# Nanobody replacements against ribosomal protein eL30

The site on eL30, a large ribosomal subunit protein from Thermoprotei, mixes isoleucines and a tyrosine with lysines and acidic residues on a mostly helical surface. A binder has to cover the nonpolar side chains while accommodating the charges beside them.

Target: MSAVSTVEDLIREIVRSGKVVIGFRRSVKNAKIGKVKALIVAQKIPGEMLSEILYIAKIGDLPVIMFRGGSIDLGTLIGKPFPVSTIGVLDTGNVSIDKIREFASSQKG

Starting nanobody: QVQLVESGGGLVQAGGSLRLSCAASGSISSDDAMGWYRQAPGKQRELVAAISGSGNTYYADSVKGRFTLSRDNAKNTVYLQMNSLKPEDTAVYYCNVLADQLYWGQGTQVTVSS

The predicted pose of the binder on its target:
Amino acid sequence: MSAVSTVEDLIREIVRSGKVVIGFRRSVKNAKIGKVKALIVAQKIPGEMLSEILYIAKIGDLPVIMFRGGSIDLGTLIGKPFPVSTIGVLDTGNVSIDKIREFASSQKG
Amino acid sequence: QVQLVESGGGLVQAGGSLRLSCAASGSISSDDAMGWYRQAPGKQRELVAAISGSGNTYYADSVKGRFTLSRDNAKNTVYLQMNSLKPEDTAVYYCNVLADQLYWGQGTQVTVSS
């Protein structure tokens, strides 16, 4: 585990040790061409945006981490001064993809 | 703008086969994902099969082993080969493309008689 026990810790470690793209359009674009290994999504993103994310995630069998906060909270979590609705993970860094899938599968509506 | 032209639906006996086609035109590239949804009477629309720009494919559990999706990038066309058709496959099949947004075709009826 190394210090990853919450979704917030998971996200921080991915961003710290891995490689991500930030923003909805960048995340979907990279996912469409197979560069994304996981997607992170803020709570209450617009329904059309969520539909696109779930569509491409289903095709690529990508784990989707639902962050329980809004886009402002997700931005703050990763040290950005602007709202962040979506993060595309290109390289998971010190966090294994299996760990990410475990967190994604344990989430409920 | 993206336009979708579907074809290949119809009536077929159980155990039979059909091949659906969907040609996309307009502001589309080989990186865009394409696929098929279906909606049976009284049921919610479900994703049947899709292929991404990277070549990854998805199949619903209910069609696994019976349906095959293929893509011709030169024509921006996807084909859904539907084998071993069952009455429960009866539905309107909608082509879709994820380009700058999700686009939908008009739908083509597939009816499988027992």
């Amino acid at each position: 585990m190394s210090a990853v026990s919450t979704v917030e810790d998971l996200i921080r470690e991915i961003v710290r040790s891995g490689k991500v793209v930030i923003g909805f359009r960048r995340s979907v674009k990279n996912a469409k061409i197979g560069k994304v290994k996981a997607l992170i999504v803020a709570q209450k993103i617009p329904g059309e945006m969520l539909s696109e994310i779930l569509y491409i995630a289903k095709i690529g069998d990508l784990p989707v981490i639902m962050f329980r906060g809004g886009s402002i909270d997700l931005g703050t979590l990763i040290g950005k001064p602007f709202p962040v609705s979506t993060i595309g993970v290109l390289d998971t860094g010190n966090v294994s993809i299996d760990k990410i899938r475990e967190f994604a599968s344990s989430q409920k509506g | 703008q993206v336009q979708l032209v579907e074809s290949g639906g119809g009536l077929v006996q159980a155990g039979g086969s059909l091949r659906l086609s969907c040609a996309a035109s307009g502001s589309i590239s080989s990186d865009d994902a394409m696929g098929w949804y279906r909606q049976a009477p009284g049921k919610q629309r479900e994703l049947v099969a899709a292929i991404s720009g990277s070549g990854n494919t998805y199949y619903a559990d209910s069609v696994k082993g019976r349906f095959t999706l293929s893509r011709d990038n030169a024509k921006n066309t996807v084909y859904l080969q539907m084998n071993s058709l069952k009455p429960e496959d009866t539905a309107v099949y909608y082509c879709n493309v994820l380009a700058d947004q999700l686009y939908w075709g008009q739908g083509t009826q597939v009816t499988v008689s027992s």

Nothing here is measured: all structures and effects on binding are computed predictions. Numbering is sequential along each chain, with no antibody scheme. Each candidate is built on and compared with the working design, the best so far.

## N56K and L102F

The binder's N56 in CDR2 rests on target I59, and its L102 in CDR3 on target Y55. Together, the replacements are predicted to enhance affinity, and both enter the working design. K56 meets target G60 and F102 spans target S51, E52 and Y55, while binder N96 loses its hold on Y55. The ring's wider coverage may help, but neither replacement is isolated.

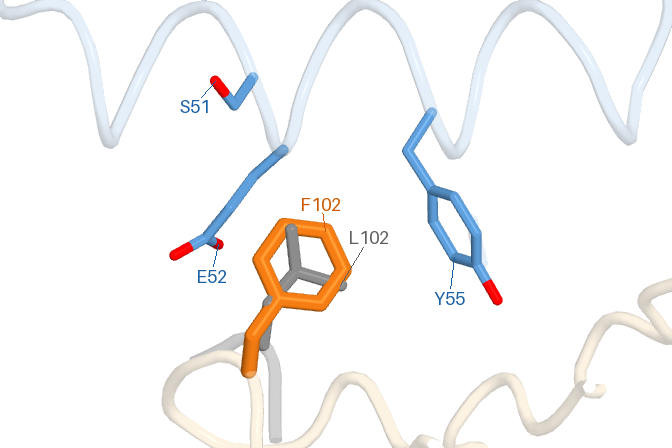
L102F near target S51, E52 and Y55, with the old side chain gray, the new orange and the target blue. The close-ups each come from a single predicted structure, whose polar contacts are dashed; the text counts only contacts that most of the models share.

## A50D and K56L

In CDR2, A50 lies against target Y55 and I59, and K56 against target G60. The pair may render the binder far less potent, according to the prediction. No reliable complex emerges. An aspartate could be costly to bury here, though either replacement may be responsible.

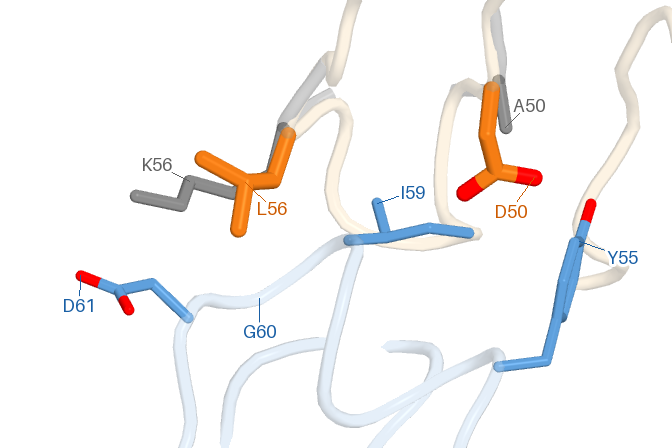
A50D and K56L overlaid on the earlier pose, near target Y55, I59, G60 and D61.

## D31S and S52Y

D31 in CDR1 touches target I33, while S52 in CDR2 only grazes target K32 and I59. This candidate is computed to be strongly affinity-reducing, and its placement is uncertain. Tyrosine may be too large, or the loss of D31 may matter.

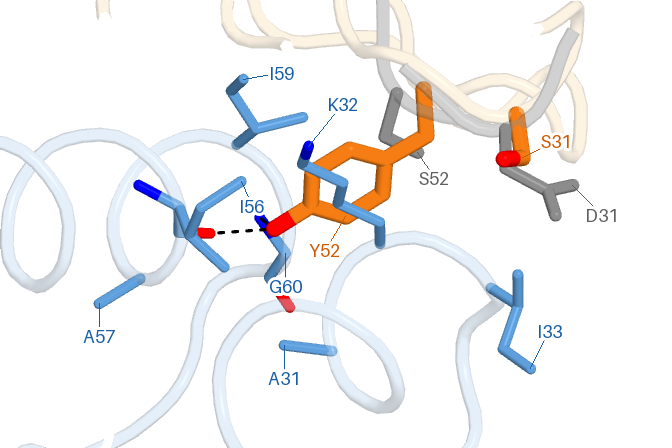
D31S and S52Y near target K32, I33, I56 and I59.

## S54V and D100Y

S54 in CDR2 touches target I33 and shares a backbone hydrogen bond with target K32. D100 in CDR3 brushes target E52. After both replacements, the binder is expected to show a large loss in affinity. No dependable pose remains. Branched valine might strain the CDR2 turn, but the tyrosine could equally be at fault.

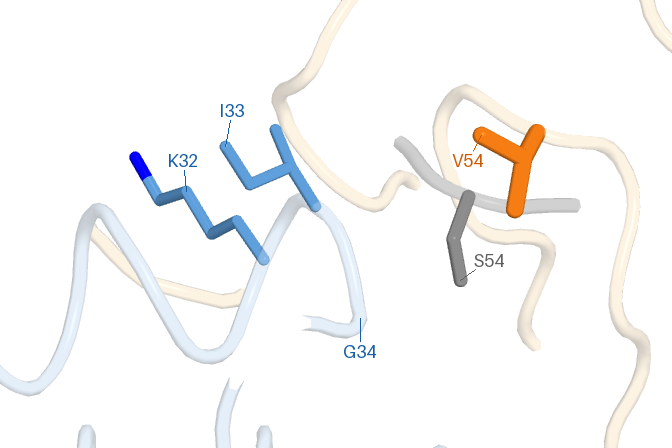
S54V overlaid on the earlier pose, near target K32, I33 and G34.

## S54F and Y58K

This candidate changes the same serine along with CDR2's Y58, which covers target K58 and I59. With both introduced, the modelled complex is much weaker and has no settled geometry. Trading the ring for lysine plausibly removes packing and sets like charges together, though S54F may contribute.

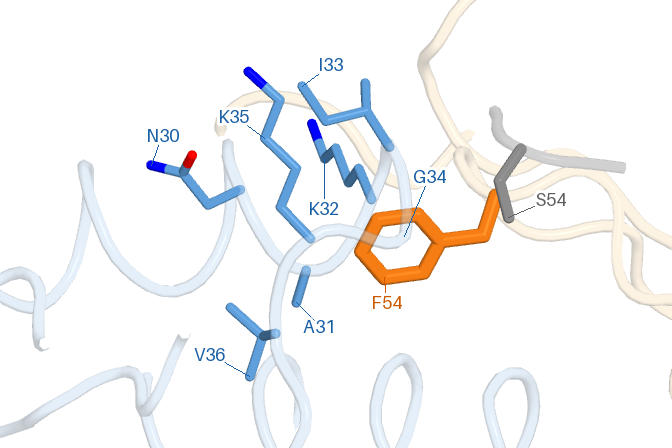
S54F overlaid on the earlier pose, near target K32, I33 and G34.

## Q101G

Q101 in CDR3 makes only marginal contact with target E52. The replacement enhances predicted affinity and joins the working design. Glycine remains just as peripheral, and binder A50 loses contact with target Y55. The contacts do not explain the gain, though the loop may benefit from a freer backbone.

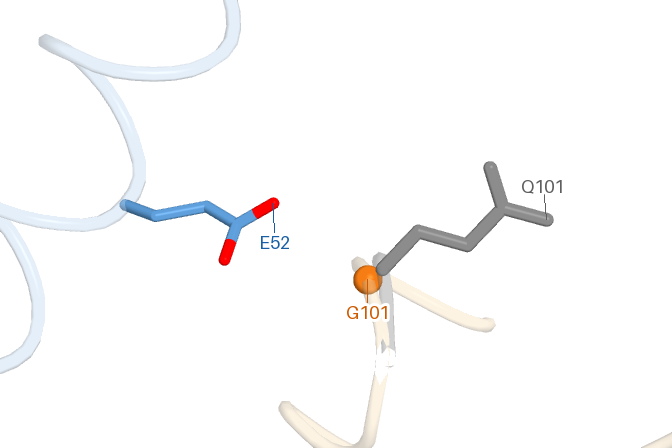
Q101G near target E52.

## G101D

The new CDR3 glycine sits at the fringe of target E52. Aspartate is predicted to leave the binder far less potent. No credible pose is found, perhaps because the carboxylate repels E52 or the loop loses its freedom.

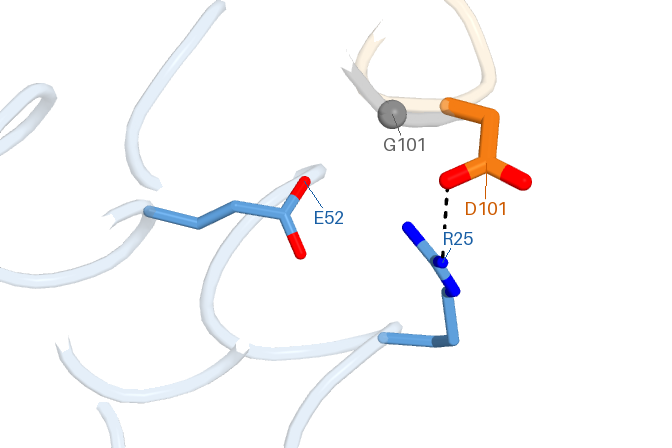
G101D near target R25 and E52.

## K56L

CDR2's K56, lying against target G60, now changes alone. The computed effect is a steep reduction in affinity, with no trustworthy complex. Leucine may suit this polar edge near target D61 poorly. It could also account for the A50D and K56L result, leaving the effect of A50D unknown.

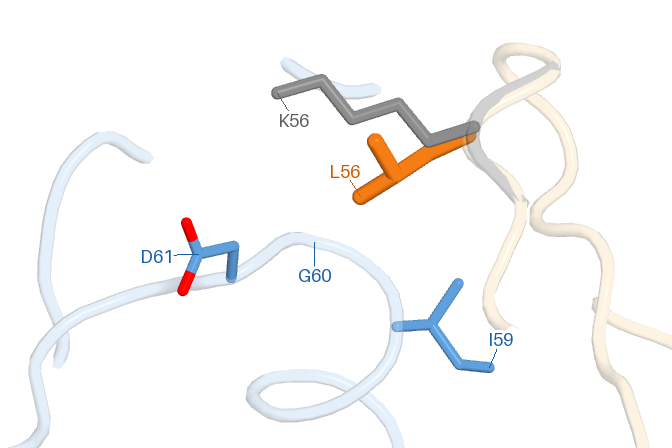
K56L overlaid on the earlier pose, near target I59, G60 and D61.

## A99V

A99 in CDR3 hydrogen-bonds to target K32 through its backbone. With valine, the binder is expected to lose affinity relative to the working design. The bond survives and binder A50 regains target Y55, so the contacts offer no clear cause. Branching may constrain the loop.

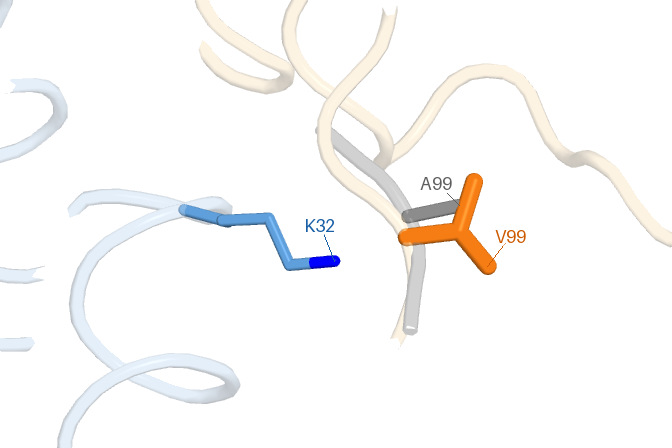
A99V near target K32.

## L98D and F102P

In CDR3, L98 lies across target K32, E52 and Y55, and F102 across target S51, E52 and Y55. With both replaced, the predicted complex is far weaker and cannot be placed reliably. Removing both large hydrophobic groups likely uncovers Y55, while aspartate brings negative charge toward E52.

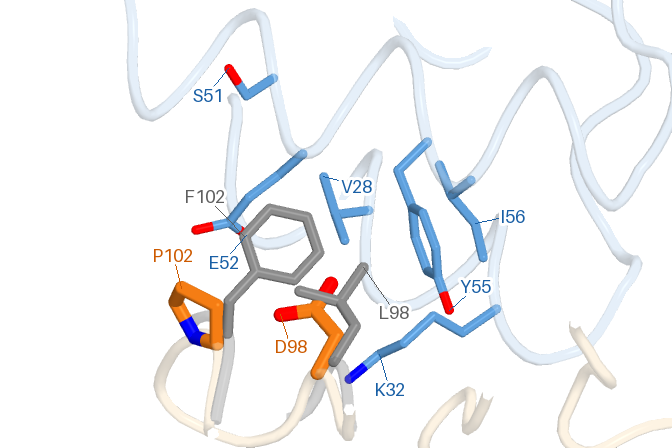
L98D and F102P overlaid on the earlier pose, near target K32, S51, E52 and Y55.

## S54F

S54, the CDR2 serine bonded to the target K32 backbone and touching I33, now changes alone. The replacement reduces modelled affinity. Phenylalanine reaches target K32, I33 and G34, and binder A50 regains target Y55, but the backbone bonds from binder positions 53 and 54 to K32 disappear. The extra packing apparently does not repay them. This milder loss suggests that Y58K added to the earlier one.

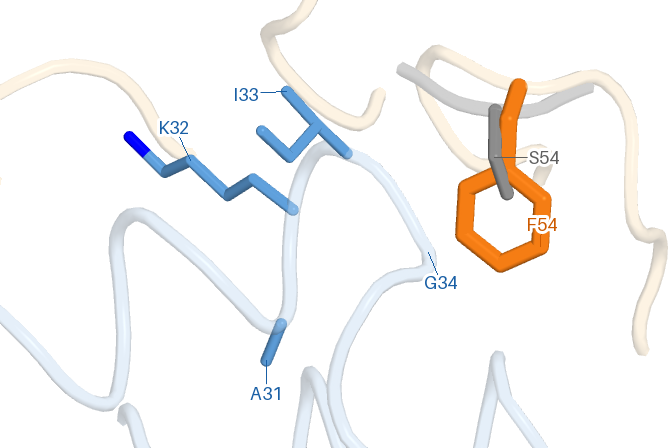
S54F near target A31, K32, I33 and G34.

## S52L

S52 in CDR2 scarcely reaches target K32 and I59. Leucine is predicted to render the binder far more potent and is kept in the working design. It nestles against target I56 and I59, while binder L47 gains contact with target K58 and binder L98 with target I56. It probably fills a hydrophobic hollow that serine leaves open.

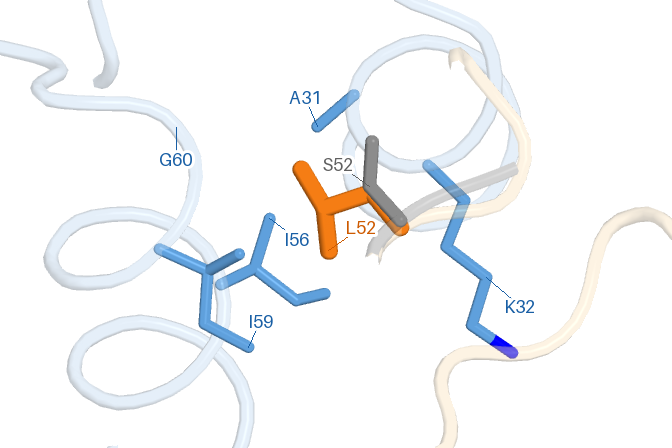
S52L near target K32, I56 and I59.

## L52V

L52 in CDR2 bridges target I56 and I59. Valine here is computed to be an affinity-reducing change. It keeps I59 but misses I56, and binder L47 loses target K58. The shorter side chain seems unable to span the hollow.

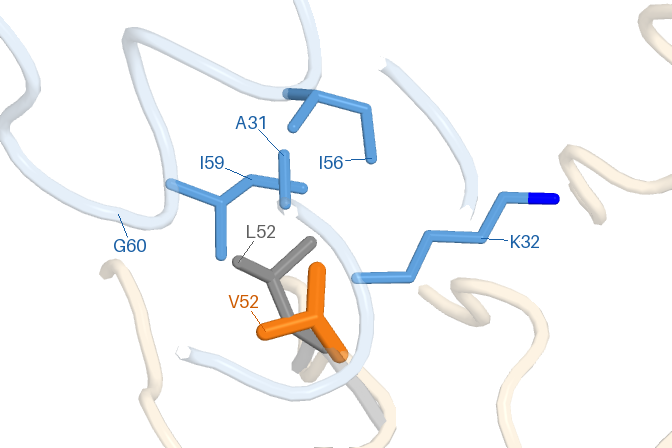
L52V near target K32, I56 and I59.

## L98G

L98 in CDR3 contacts target K32, E52, Y55 and I56, with a backbone hydrogen bond to K32. After this replacement, the binder is expected to show a severe loss in affinity. No convincing pose remains, likely because glycine empties a central packing position and loosens the loop.

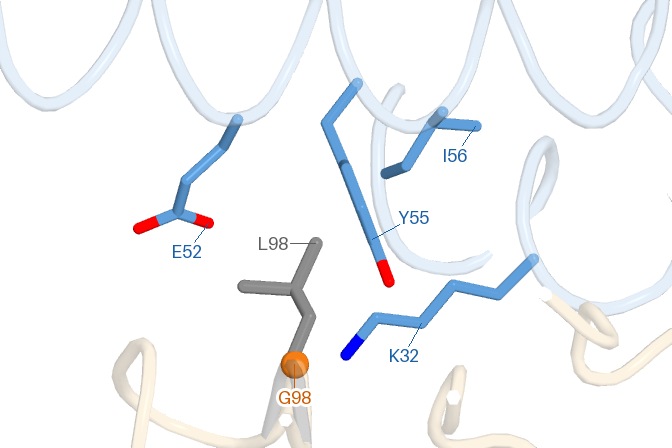
L98G overlaid on the earlier pose, near target K32, E52, Y55 and I56.

## T57L

T57 in CDR2 just skims target I59. With leucine, the predicted complex is about as tight, and the working design stays unchanged. Leucine is equally marginal, suggesting that this side chain contributes little.

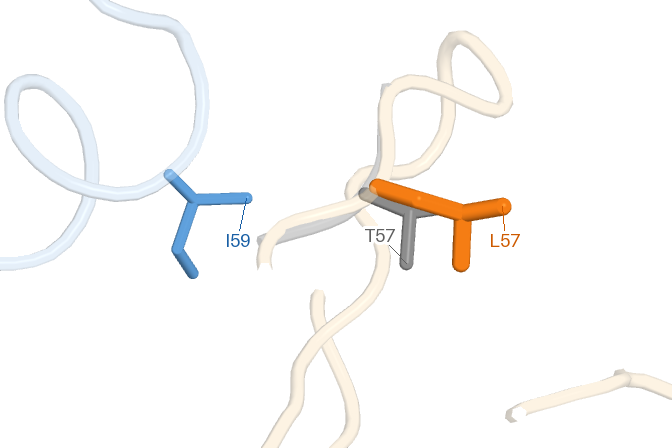
T57L near target I59.

## K56N

This candidate returns CDR2's K56, which touches target G60, to asparagine. The replacement is roughly neutral for predicted affinity, and lysine stays. N56 only grazes target I59 and G60, and binder L47 loses target K58. Given the leucine result, polarity may matter more than charge here. The reversion also hints that L102F supplied the first gain, although the background has since changed.

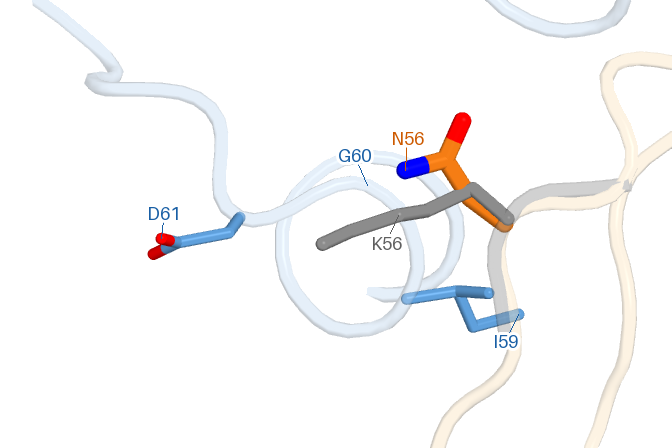
K56N near target I59, G60 and D61.

## L98E and D100N

In CDR3, L98 engages target K32, E52, Y55 and I56, while D100 hardly touches E52. The pair is predicted to make the binder much less potent, with no reliable complex. Glutamate beside E52 and the nonpolar patch is the likelier cause, consistent with the other L98 replacements, but D100N is not tested alone.

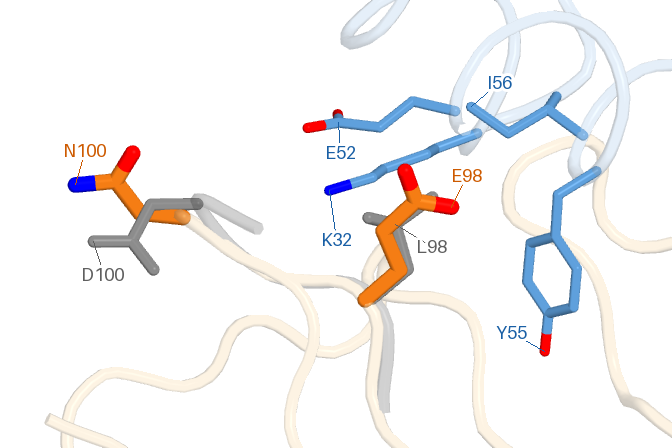
L98E and D100N overlaid on the earlier pose, near target K32, E52, Y55 and I56.

## The resulting design

The best design carries S52L, N56K, Q101G and L102F. It has a confidently modelled interface and is predicted to bind far better than the starting nanobody.

Final sequence: QVQLVESGGGLVQAGGSLRLSCAASGSISSDDAMGWYRQAPGKQRELVAAILGSGKTYYADSVKGRFTLSRDNAKNTVYLQMNSLKPEDTAVYYCNVLADGFYWGQGTQVTVSS

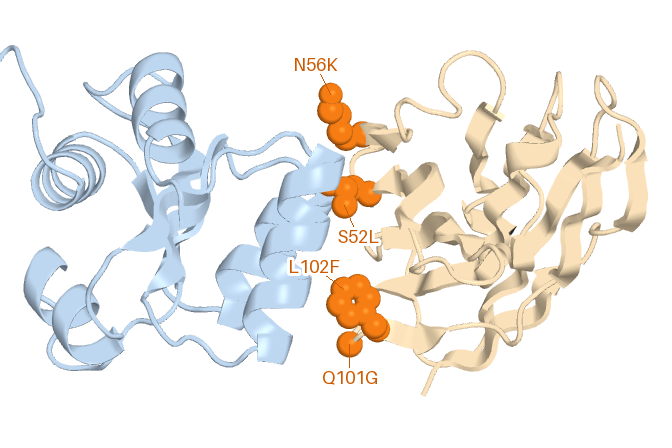
The final complex, with the target pale blue, the binder pale orange and the changed side chains as orange spheres.

## What this target wants

The predictions favor hydrophobic coverage of target Y55, I56 and I59. Leucine at binder position 52 reaches both isoleucines, and binder L98 and F102 cover Y55 alongside framework Y37 and L47. Binder Y58 lies over target K58 and I59.

Target K32 anchors the polar side, forming a salt bridge with binder D32 and hydrogen bonds with the backbones of binder G53, S54, L98 and A99. The models prefer small residues at binder positions 54 and 99, glycine at 101, and lysine or asparagine at 56, while 57 tolerates leucine.

On these predictions, a binder should avoid shortening L52 or L98, adding bulk at 54 or 99, putting leucine at 56, and introducing acidic side chains near target E52.